# Designing an antibody Fv against a Mesorhizobium ferredoxin subunit

Target, the non-heme iron oxygenase ferredoxin subunit of an unclassified Mesorhizobium: MANEKWVEAVGITDVPVDDVVRWDHEGLSYAIYRLGGDEFFASSNICTHEHAYLSEGFLEHGVIECPRHSGRFDVRTGDPLGAPVCDAVKIFPVKVENGSVFVQVEG

Starting Fv: VH: EVQLVESGGGLVQPGGSLRLSCAASGFTYGFYIQHWVRQAPGKGLEWVASIRTPSGITSYADSVKGRFTISADTSKNTAYLQMNSLRAEDTAVYYCARKDKPLYPNGALNKLYWGQGTLVTVSS VL: DIQMTQSPSSLSASVGDRVTITCRASQSIDNYLAWYQQKPGKAPKLLIYSTSYLQSGVPSRFSGSRSGTDFTLTISSLQPEDFATYYCQQRDSYPYTFGQGTKVEIK

A model of the two together, with the target as the first chain:
């Protein structure tokens, strides 16, 4: 039984290539990443080390760097890439339809 | 919109010091990357230094490591380049450039903005 | 450091000509290459980022492409306002090195 739903988040042109934007939905904050022109990913926007928004950080080579404490995560997997972070950031499935990025949120 | 204005350039003798400022104005956030790029007269562009805020992570070109220090004061919305042990080859127009990381999607703030440049001349 | 070898150093062309400028990286930089335009006495202007994506407000006659470590800026139909010097910059790793520039003169 699926408890998740697909939600239209942002247009593909709202996310600059090799960059990240914030998307809020029902009181939760998400980060939406664009890699290589047409690959999109989504995670929780809250850095697991400290309350900071990942969307305010720096995306390089598929790695998001938290803006406050330099914690780094792989945007494809959510995996932490060394100290100071040790917990993964939650990843959400995405799909692109009709020029929009859809995120599968937990219902 | 963001405007960047460099200041602090001038004539200085070899071995001297100079501090450049890059003042930002307009709607800004405390989350950005600041660059300094220089151009010697009649020559090409050379990246000098960058700083990420608020983390404070810096990077420098090899030609300036140990002599130049980039810093930022987010409360004053101003970045600095402290230049010590200046040499004749440091003579250039120094540009600051900045890209903000706004809290929400904002196409205008996702751009790389440039100042007008400030001239530094290192000559006896 | 990654060396960016730009060619030609200068060229002259007529309005309406197709102009190409090449930049070669000394090692793989993936797609992390930017093109800048600079007019005399002015700051540089970003034209293209991530190899092929036009910055907002840049005319569609500008395009970028890649073959391995060779990158090309193309102006499909040269206009009088395109008289300028053009620079590539790799943004793969610090130091973010520039090519030496290509001066485009219009007859």

The site consists mostly of strands and loops. It mixes acidic residues (Asp18, Asp19, Glu56, Glu60, Glu65) with nonpolar ones (Pro16, Val17, Phe58, Pro67), alongside His61 and Arg68. At the start, CDR-H1 and CDR-H2 cover Phe58 and the Pro67 loop, CDR-H3 reaches Asp19, and the light chain faces Val17, Asp18 and His61.

Binder residues carry H: or L: for the heavy or light chain, and unprefixed residues belong to the target. Numbering is sequential along each chain and follows no antibody scheme. All structures and binding effects here are computed; none comes from a laboratory measurement. Each mutant is built on and compared with the current lead, initially the starting Fv.

## Around the heavy-chain loops

For the H:Ile33→Val + H:Ser55→Tyr mutant, predicted affinity falls far below that of the starting Fv. Originally, H:Ile33 rests on Phe58, while H:Ser55 lies against Arg68 and shares a backbone-to-backbone hydrogen bond with Pro67. The mutant cannot be placed reliably, so its contacts are unknown. Valine may cover Phe58 less well, or tyrosine may crowd the close backbone approach.

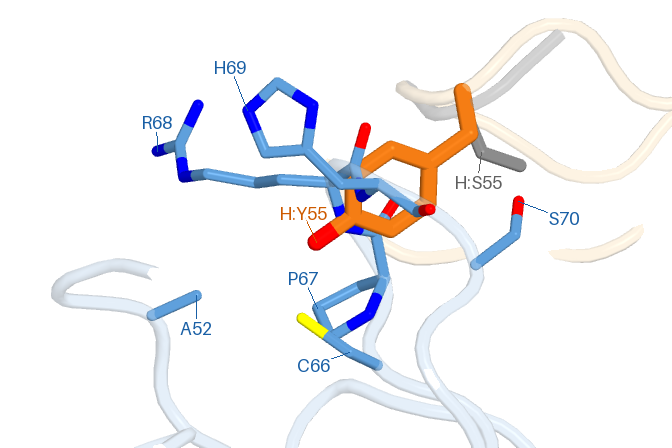
H:Ser55→Tyr overlaid on the earlier pose, with the old side chain gray, the new one orange, and target residues including Pro67, Arg68 and Ser70 blue. Each close-up shows one of several predicted models, with close polar atoms joined by dashes; the description keeps to bonds found in a majority of the models.

In the H:Phe31→Trp + H:Ser55→Asp mutant, modelled recognition of the target is much poorer. The original H:Phe31 sits against Glu56, Pro67 and Arg68, adjoining the surface that H:Ser55 touches. No dependable structure emerges for the mutant. The larger indole might not fit, and aspartate could be repelled by this acidic region.

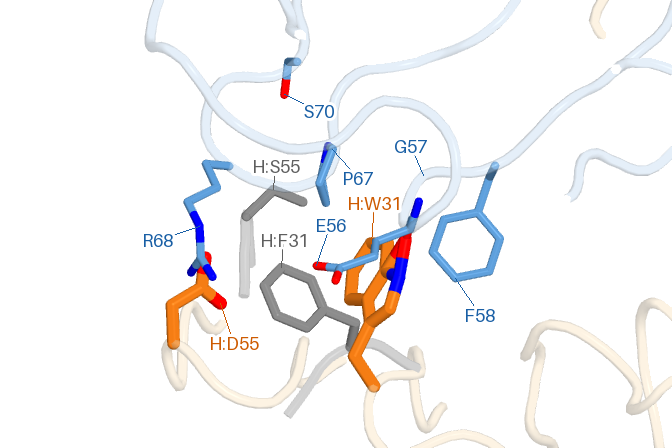
H:Phe31→Trp + H:Ser55→Asp, with target Glu56, Phe58, Pro67 and Arg68.

Changing the binder by H:Pro54→Leu + H:Ser55→Val is predicted to impair binding severely. H:Pro54 originally leans on Pro67 and Arg68, and where the replacements sit is uncertain. Removing proline while adding a β-branched neighbour could reshape the turn. These mutants all replace H:Ser55, which makes it a suspect, though none isolates it.

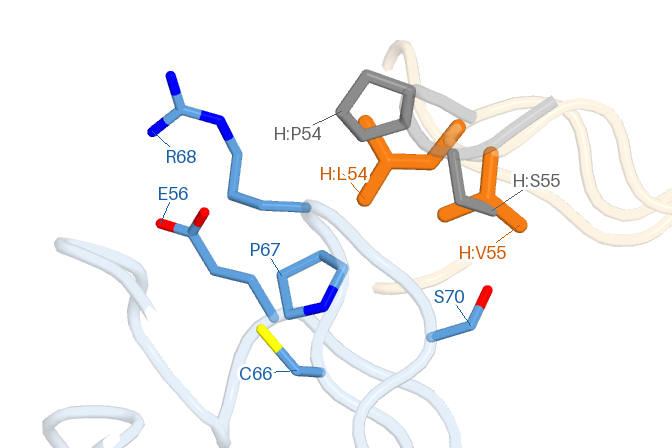
H:Pro54→Leu + H:Ser55→Val, with target Pro67, Arg68 and Ser70.

The H:Lys101→Trp + H:Leu103→Tyr mutant looks like a far worse binder in the predictions. In the current lead, H:Lys101 forms a salt bridge with Asp19, hydrogen-bonds to the Gly57 backbone and lies along Glu56 and Phe58. H:Leu103 touches the target's Arg22, Tyr53 and Glu56. The new arrangement is unresolved, but tryptophan cannot supply lysine's charge, and the added rings may be hard to accommodate.

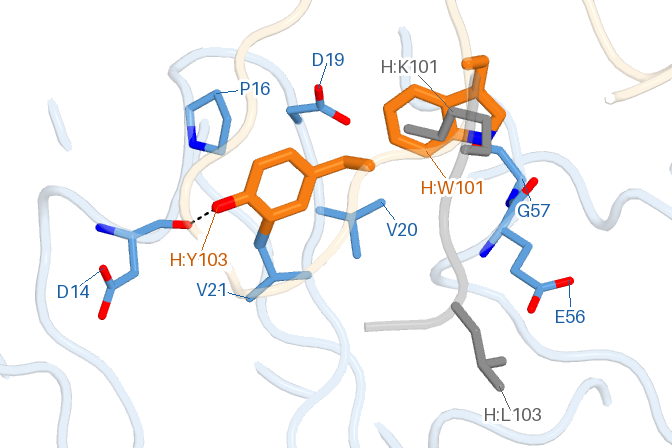
H:Lys101→Trp + H:Leu103→Tyr, with target Asp19, Glu56 and Gly57.

Bottom line on H:Tyr104→Phe + L:Ser50→Asn: poorer predicted binding. H:Tyr104 hydrogen-bonds to Arg22 and Asp24, whereas phenylalanine, lacking the hydroxyl, keeps no lasting contact. L:Asn50 preserves serine's contact with Val17 and its bond to Asp18. Elsewhere, H:Pro54 leaves Arg68 and H:Lys99 loses its salt bridge to Asp19. The missing tyrosine hydroxyl seems the likelier cause.

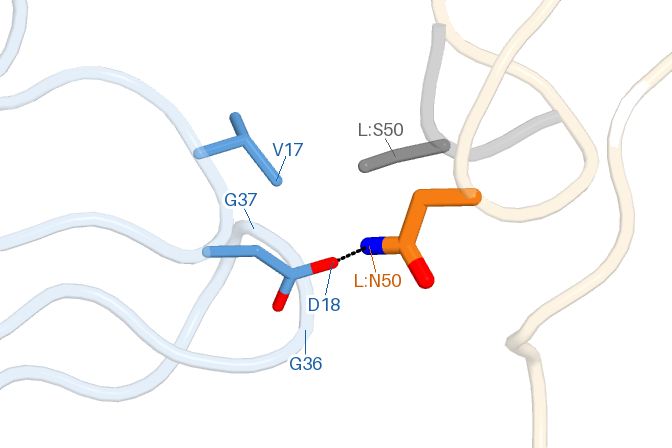
L:Ser50→Asn, with target Val17 and Asp18.

With H:Lys99→Ile + H:Pro102→Lys, the binder is predicted to rank above the current lead, and both substitutions carry forward. H:Ile99 trades lysine's Asp19 salt bridge for nonpolar packing on Phe58. H:Pro102 only grazes Glu56, and its replacement finds no steady partner. The whole Fv shifts: H:Phe31 reaches Phe58 and H:Asn110 engages Asp19, while H:Arg52 leaves Phe58 and H:Pro54 draws back from Pro67 and Arg68. The benefit may come from this resettling as much as from either side chain.

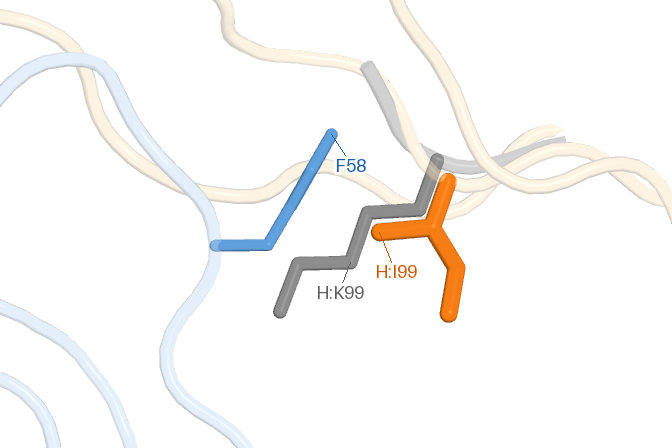
H:Lys99→Ile beside target Phe58, with the old binder overlaid on the new pose.

For the H:Tyr32→Ile + H:Ser55→Asn mutant, computed affinity stays about level, so the current lead is kept. Both original residues only skim the target in this pose. H:Ile32 now packs against Phe58, and H:Asn55 bonds to Glu65 and touches Ser70. H:Arg52 regains Phe58 and L:Tyr96 bonds to Glu60, but H:Phe31 and H:Lys101 lose packing, so the changes may cancel. Serine is evidently replaceable here, at least by a modest, neutral, polar residue.

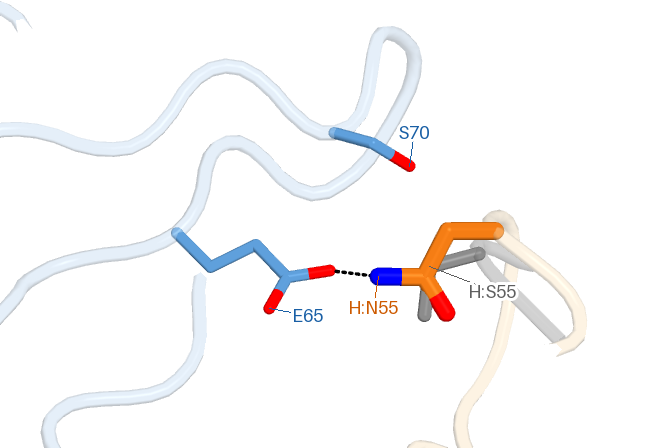
H:Ser55→Asn, with target Glu65 and Ser70.

## The light-chain face and neighbouring CDR-H3

In the L:Tyr32→Ser + L:Tyr53→Arg mutant, predicted recognition is far poorer. In the current lead, L:Tyr32 lies against His61, and L:Tyr53 covers Val17 and hydrogen-bonds to Asp38. The mutant yields no trustworthy placement. Removing both rings plausibly costs the light chain much of its packing surface.

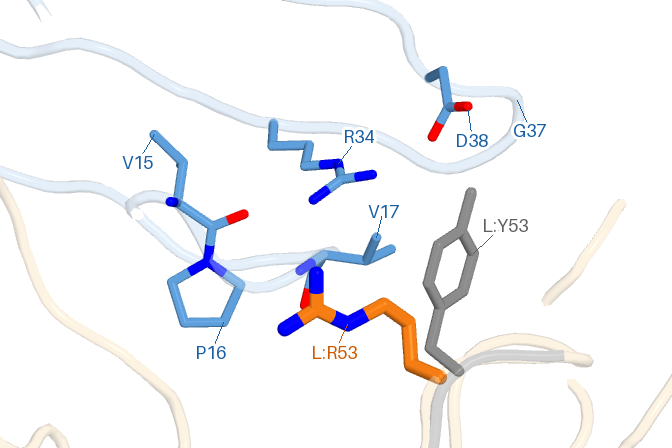
L:Tyr53→Arg overlaid on the earlier pose, with target Val17, Arg34 and Asp38.

The binder is next changed by H:Asn110→Leu + L:Tyr53→Trp, and the expected result is impaired binding. Leucine keeps asparagine's backbone bond to Asp19 and its packing on Asp19 and Phe58. Tryptophan retains Val17 and reaches Arg34, but gives up the Asp38 bond. H:Lys101 also exchanges Phe58 packing for a bond to the backbone of the target's Ser55. The lost Asp38 bond, or a greasy group beside Asp19, could explain the decline.

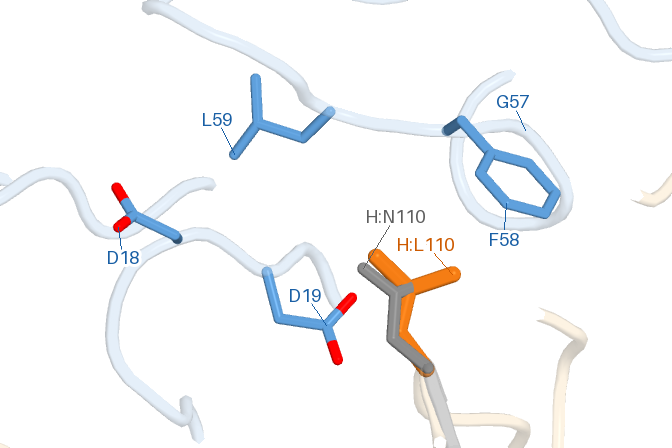
H:Asn110→Leu, with target Asp19 and Phe58.

As modelled, H:Ile99→Val + H:Asn110→Phe looks like a worse binder than the current lead. H:Val99 still touches Phe58. H:Phe110 keeps Phe58 and the backbone bond to Asp19 but no longer packs against that aspartate, and L:Tyr53 loses Asp38. Together with the leucine result, this suggests that H:110 suits a compact polar side chain, though neither substitution is tested alone.

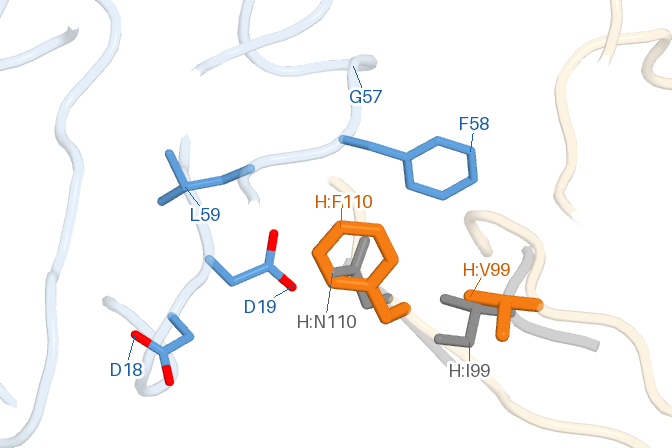
H:Ile99→Val + H:Asn110→Phe, with target Asp19, Gly57 and Phe58.

The verdict on L:Tyr32→Thr + L:Asp92→Tyr is weaker predicted binding. Threonine scarcely reaches His61, where the tyrosine ring packs in the current lead. L:Tyr92 keeps the bond to His61, which uses the binder's backbone. Contacts from H:Asn110 to Asp19 thin out, and the bond from L:Tyr53 to Asp38 goes. Reduced coverage of His61 is a reasonable explanation.

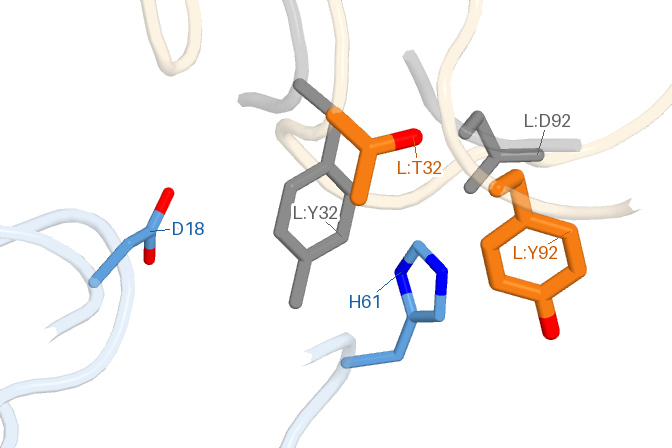
L:Tyr32→Thr + L:Asp92→Tyr, with target Asp18 and His61.

With H:Ala108→Asn + L:Asn31→Tyr, the binder is expected to outrank the current lead, and both substitutions are kept. H:Asn108 swaps alanine's packing on Glu56 for glancing contacts. The bigger change is in CDR-L1, where L:Asn31 only brushes Gly36 and Gly37. L:Tyr31 packs against Asp18 and Gly36 and hydrogen-bonds to both Asp18 and the Gly36 backbone. Glycine leaves its backbone accessible, so a long ring tipped with a hydroxyl plausibly suits this spot.

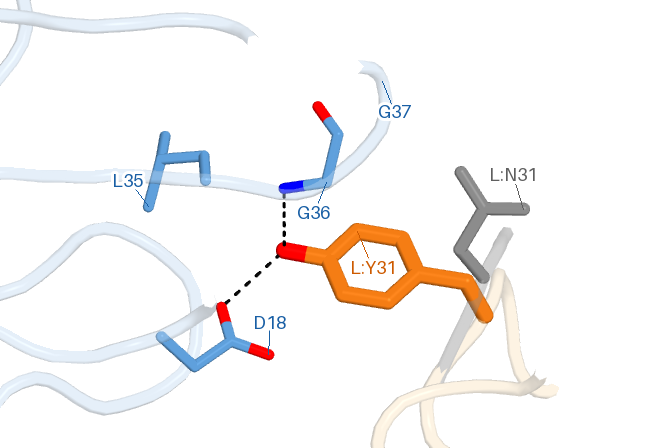
L:Asn31→Tyr, with target Asp18, Gly36 and Gly37.

For the L:Tyr32→Phe + L:Tyr96→Phe mutant, predicted affinity falls. L:Phe32 still rests on His61, while L:Phe96 loses tyrosine's faint contact with Glu60 and His61. These small changes do not clearly explain the result, but at least one of the hydroxyls appears useful.

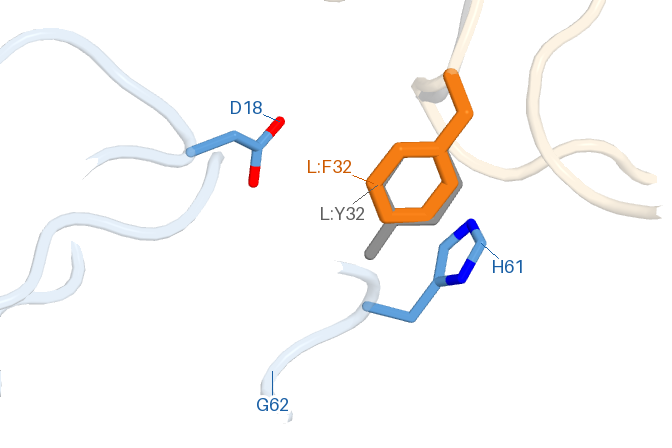
L:Tyr32→Phe, with target Asp18, His61 and Gly62.

In the H:Tyr32→Phe + L:Tyr31→Ser mutant, computed recognition is much poorer. Either ring at H:32 only grazes Phe58. L:Ser31, however, loses tyrosine's packing and hydrogen bonds and hardly reaches Gly36. A new backbone bond from H:Ser55 to Ser70 does not compensate. This strengthens the inference that L:Tyr31 matters, and that its hydroxyl needs the ring's reach.

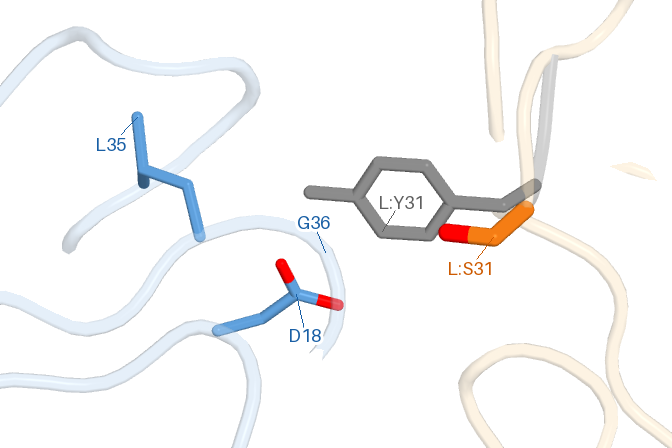
L:Tyr31→Ser, with target Asp18, Leu35 and Gly36.

## The Pro67 and Asp18 flanks

Changing the binder by H:Pro54→Lys + H:Ile99→Thr enhances predicted binding, and this mutant becomes the current lead. H:Pro54 is barely in reach of Pro67, whereas lysine stretches along Pro67 and Arg68. Since Arg68 is also positive, any local benefit probably comes from lysine's hydrocarbon stem. H:Thr99, β-branched like isoleucine, stays on Phe58. H:Ser55 gains a backbone bond to Ser70, while L:Tyr49 eases away from Val17. The two substitutions' contributions cannot be separated.

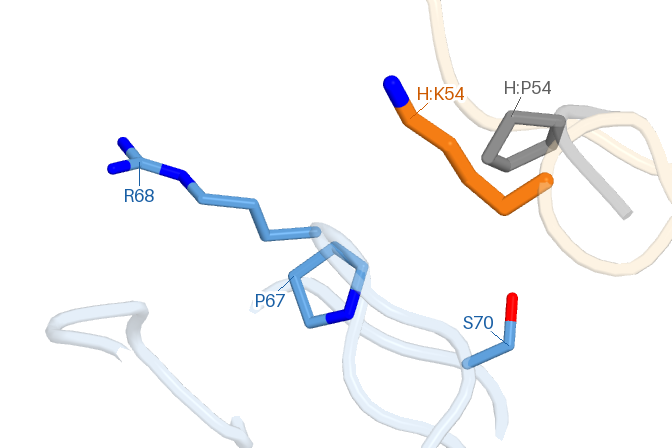
H:Pro54→Lys, with target Pro67, Arg68 and Ser70.

The H:Leu109→Trp + L:Ser50→Arg mutant is modelled as a far worse binder than the current lead. Tryptophan touches Pro16 and Asp19 just as leucine does. Arginine replaces serine's hydrogen bond to Asp18 with a salt bridge and packs on Val17 and Asp18. However, L:Tyr31 loses its own Asp18 bond, H:Asn106 its bond to the Asp14 backbone, and H:Asn110 its Asp19 packing. The added bulk probably disturbs more than the charge pair repays.

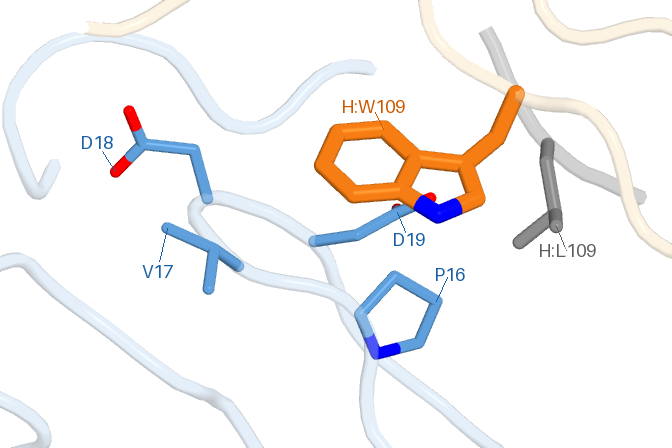
H:Leu109→Trp beside target Pro16 and Asp19, with the old binder overlaid on the new pose.

Bottom line on L:Ser50→Asp + L:Asp92→Tyr: much poorer predicted binding. L:Asp50 touches Val17 and Asp18, but puts a negative charge beside the carboxylate that serine bonds to, so repulsion is a likely cause. L:Tyr92 again keeps the backbone bond to His61. Although L:Tyr96 gains a bond to Glu60, H:Asn106 loses its Asp14 bond, and H:Leu109 and H:Asn110 stop packing on Asp19.

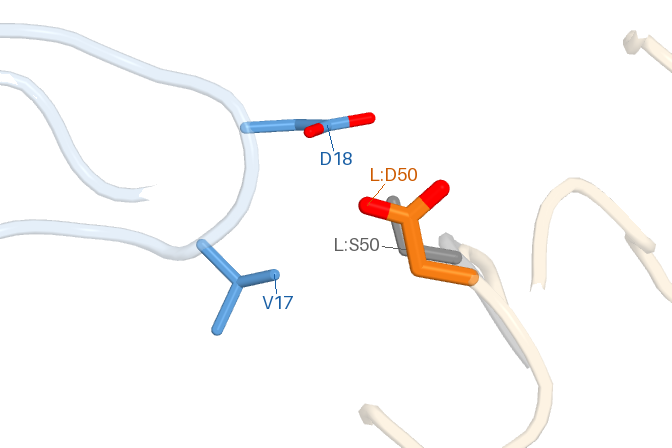
L:Ser50→Asp, with target Val17 and Asp18.

With H:Phe31→Leu + L:Tyr49→Trp, the binder is predicted to rank far below the current lead. H:Phe31 spans Gly57, Phe58, Glu65, Cys66 and Pro67, and leucine misses Glu65 and Cys66. Framework position L:49 stays marginal, brushing Asp18 instead of Pro16 and Val17. The bonds from H:Ser55 to Ser70 and H:Asn106 to Asp14 disappear, as does H:Leu109 packing on Asp19. Lost aromatic coverage, a bulkier framework residue, or both could be responsible.

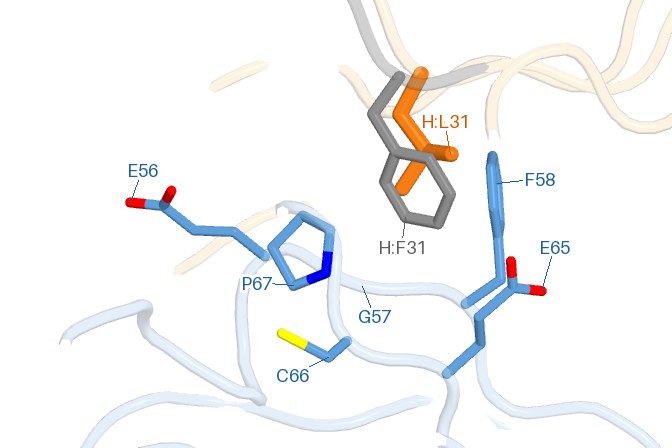
H:Phe31→Leu, with target Gly57, Phe58, Glu65, Cys66 and Pro67.

## The interface as a whole

The best design carries H:Pro54→Lys + H:Lys99→Thr + H:Pro102→Lys + H:Ala108→Asn + L:Asn31→Tyr. It is predicted to bind far better than the starting Fv, and its interface is modelled with confidence.

Final Fv: VH: EVQLVESGGGLVQPGGSLRLSCAASGFTYGFYIQHWVRQAPGKGLEWVASIRTKSGITSYADSVKGRFTISADTSKNTAYLQMNSLRAEDTAVYYCARTDKKLYPNGNLNKLYWGQGTLVTVSS VL: DIQMTQSPSSLSASVGDRVTITCRASQSIDYYLAWYQQKPGKAPKLLIYSTSYLQSGVPSRFSGSRSGTDFTLTISSLQPEDFATYYCQQRDSYPYTFGQGTKVEIK

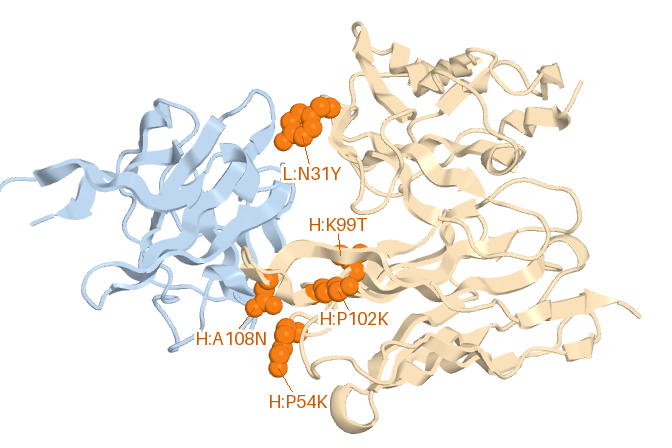
The final complex, with the target pale blue, the binder pale orange, and side chains that differ from the start as orange spheres.

The predictions favor a binder that surrounds Phe58 with nonpolar surface, supplied here by H:Phe31, H:Ile33 and an uncharged, β-branched residue at H:99. Isoleucine and threonine both appear there in improved designs, while valine appears only in a poorer one alongside H:Phe110. Nearby, H:Lys54 offers a long side chain to Pro67 and Arg68, and H:55 seems best kept small, neutral and polar. Positive charges at H:Arg52 and H:Lys101 meet the acids, the former pairing with Glu60 and Glu65 and the latter with Asp19.

Toward the light chain, the models favor tyrosine at L:31 to bridge Asp18 and Gly36, with a small serine at L:50 sharing Asp18. They also favor keeping L:Tyr32 on His61, L:Tyr53 on Val17, and H:Leu109 and H:Asn110 against Asp19.

Because the substitutions come in pairs, these single-position preferences remain inferences. Within that limit, the predictions argue against placing a negative charge beside Asp18, adding bulk around Asp18 and Asp19, resizing H:Phe31, or stripping the light-chain tyrosines of their rings or hydroxyls.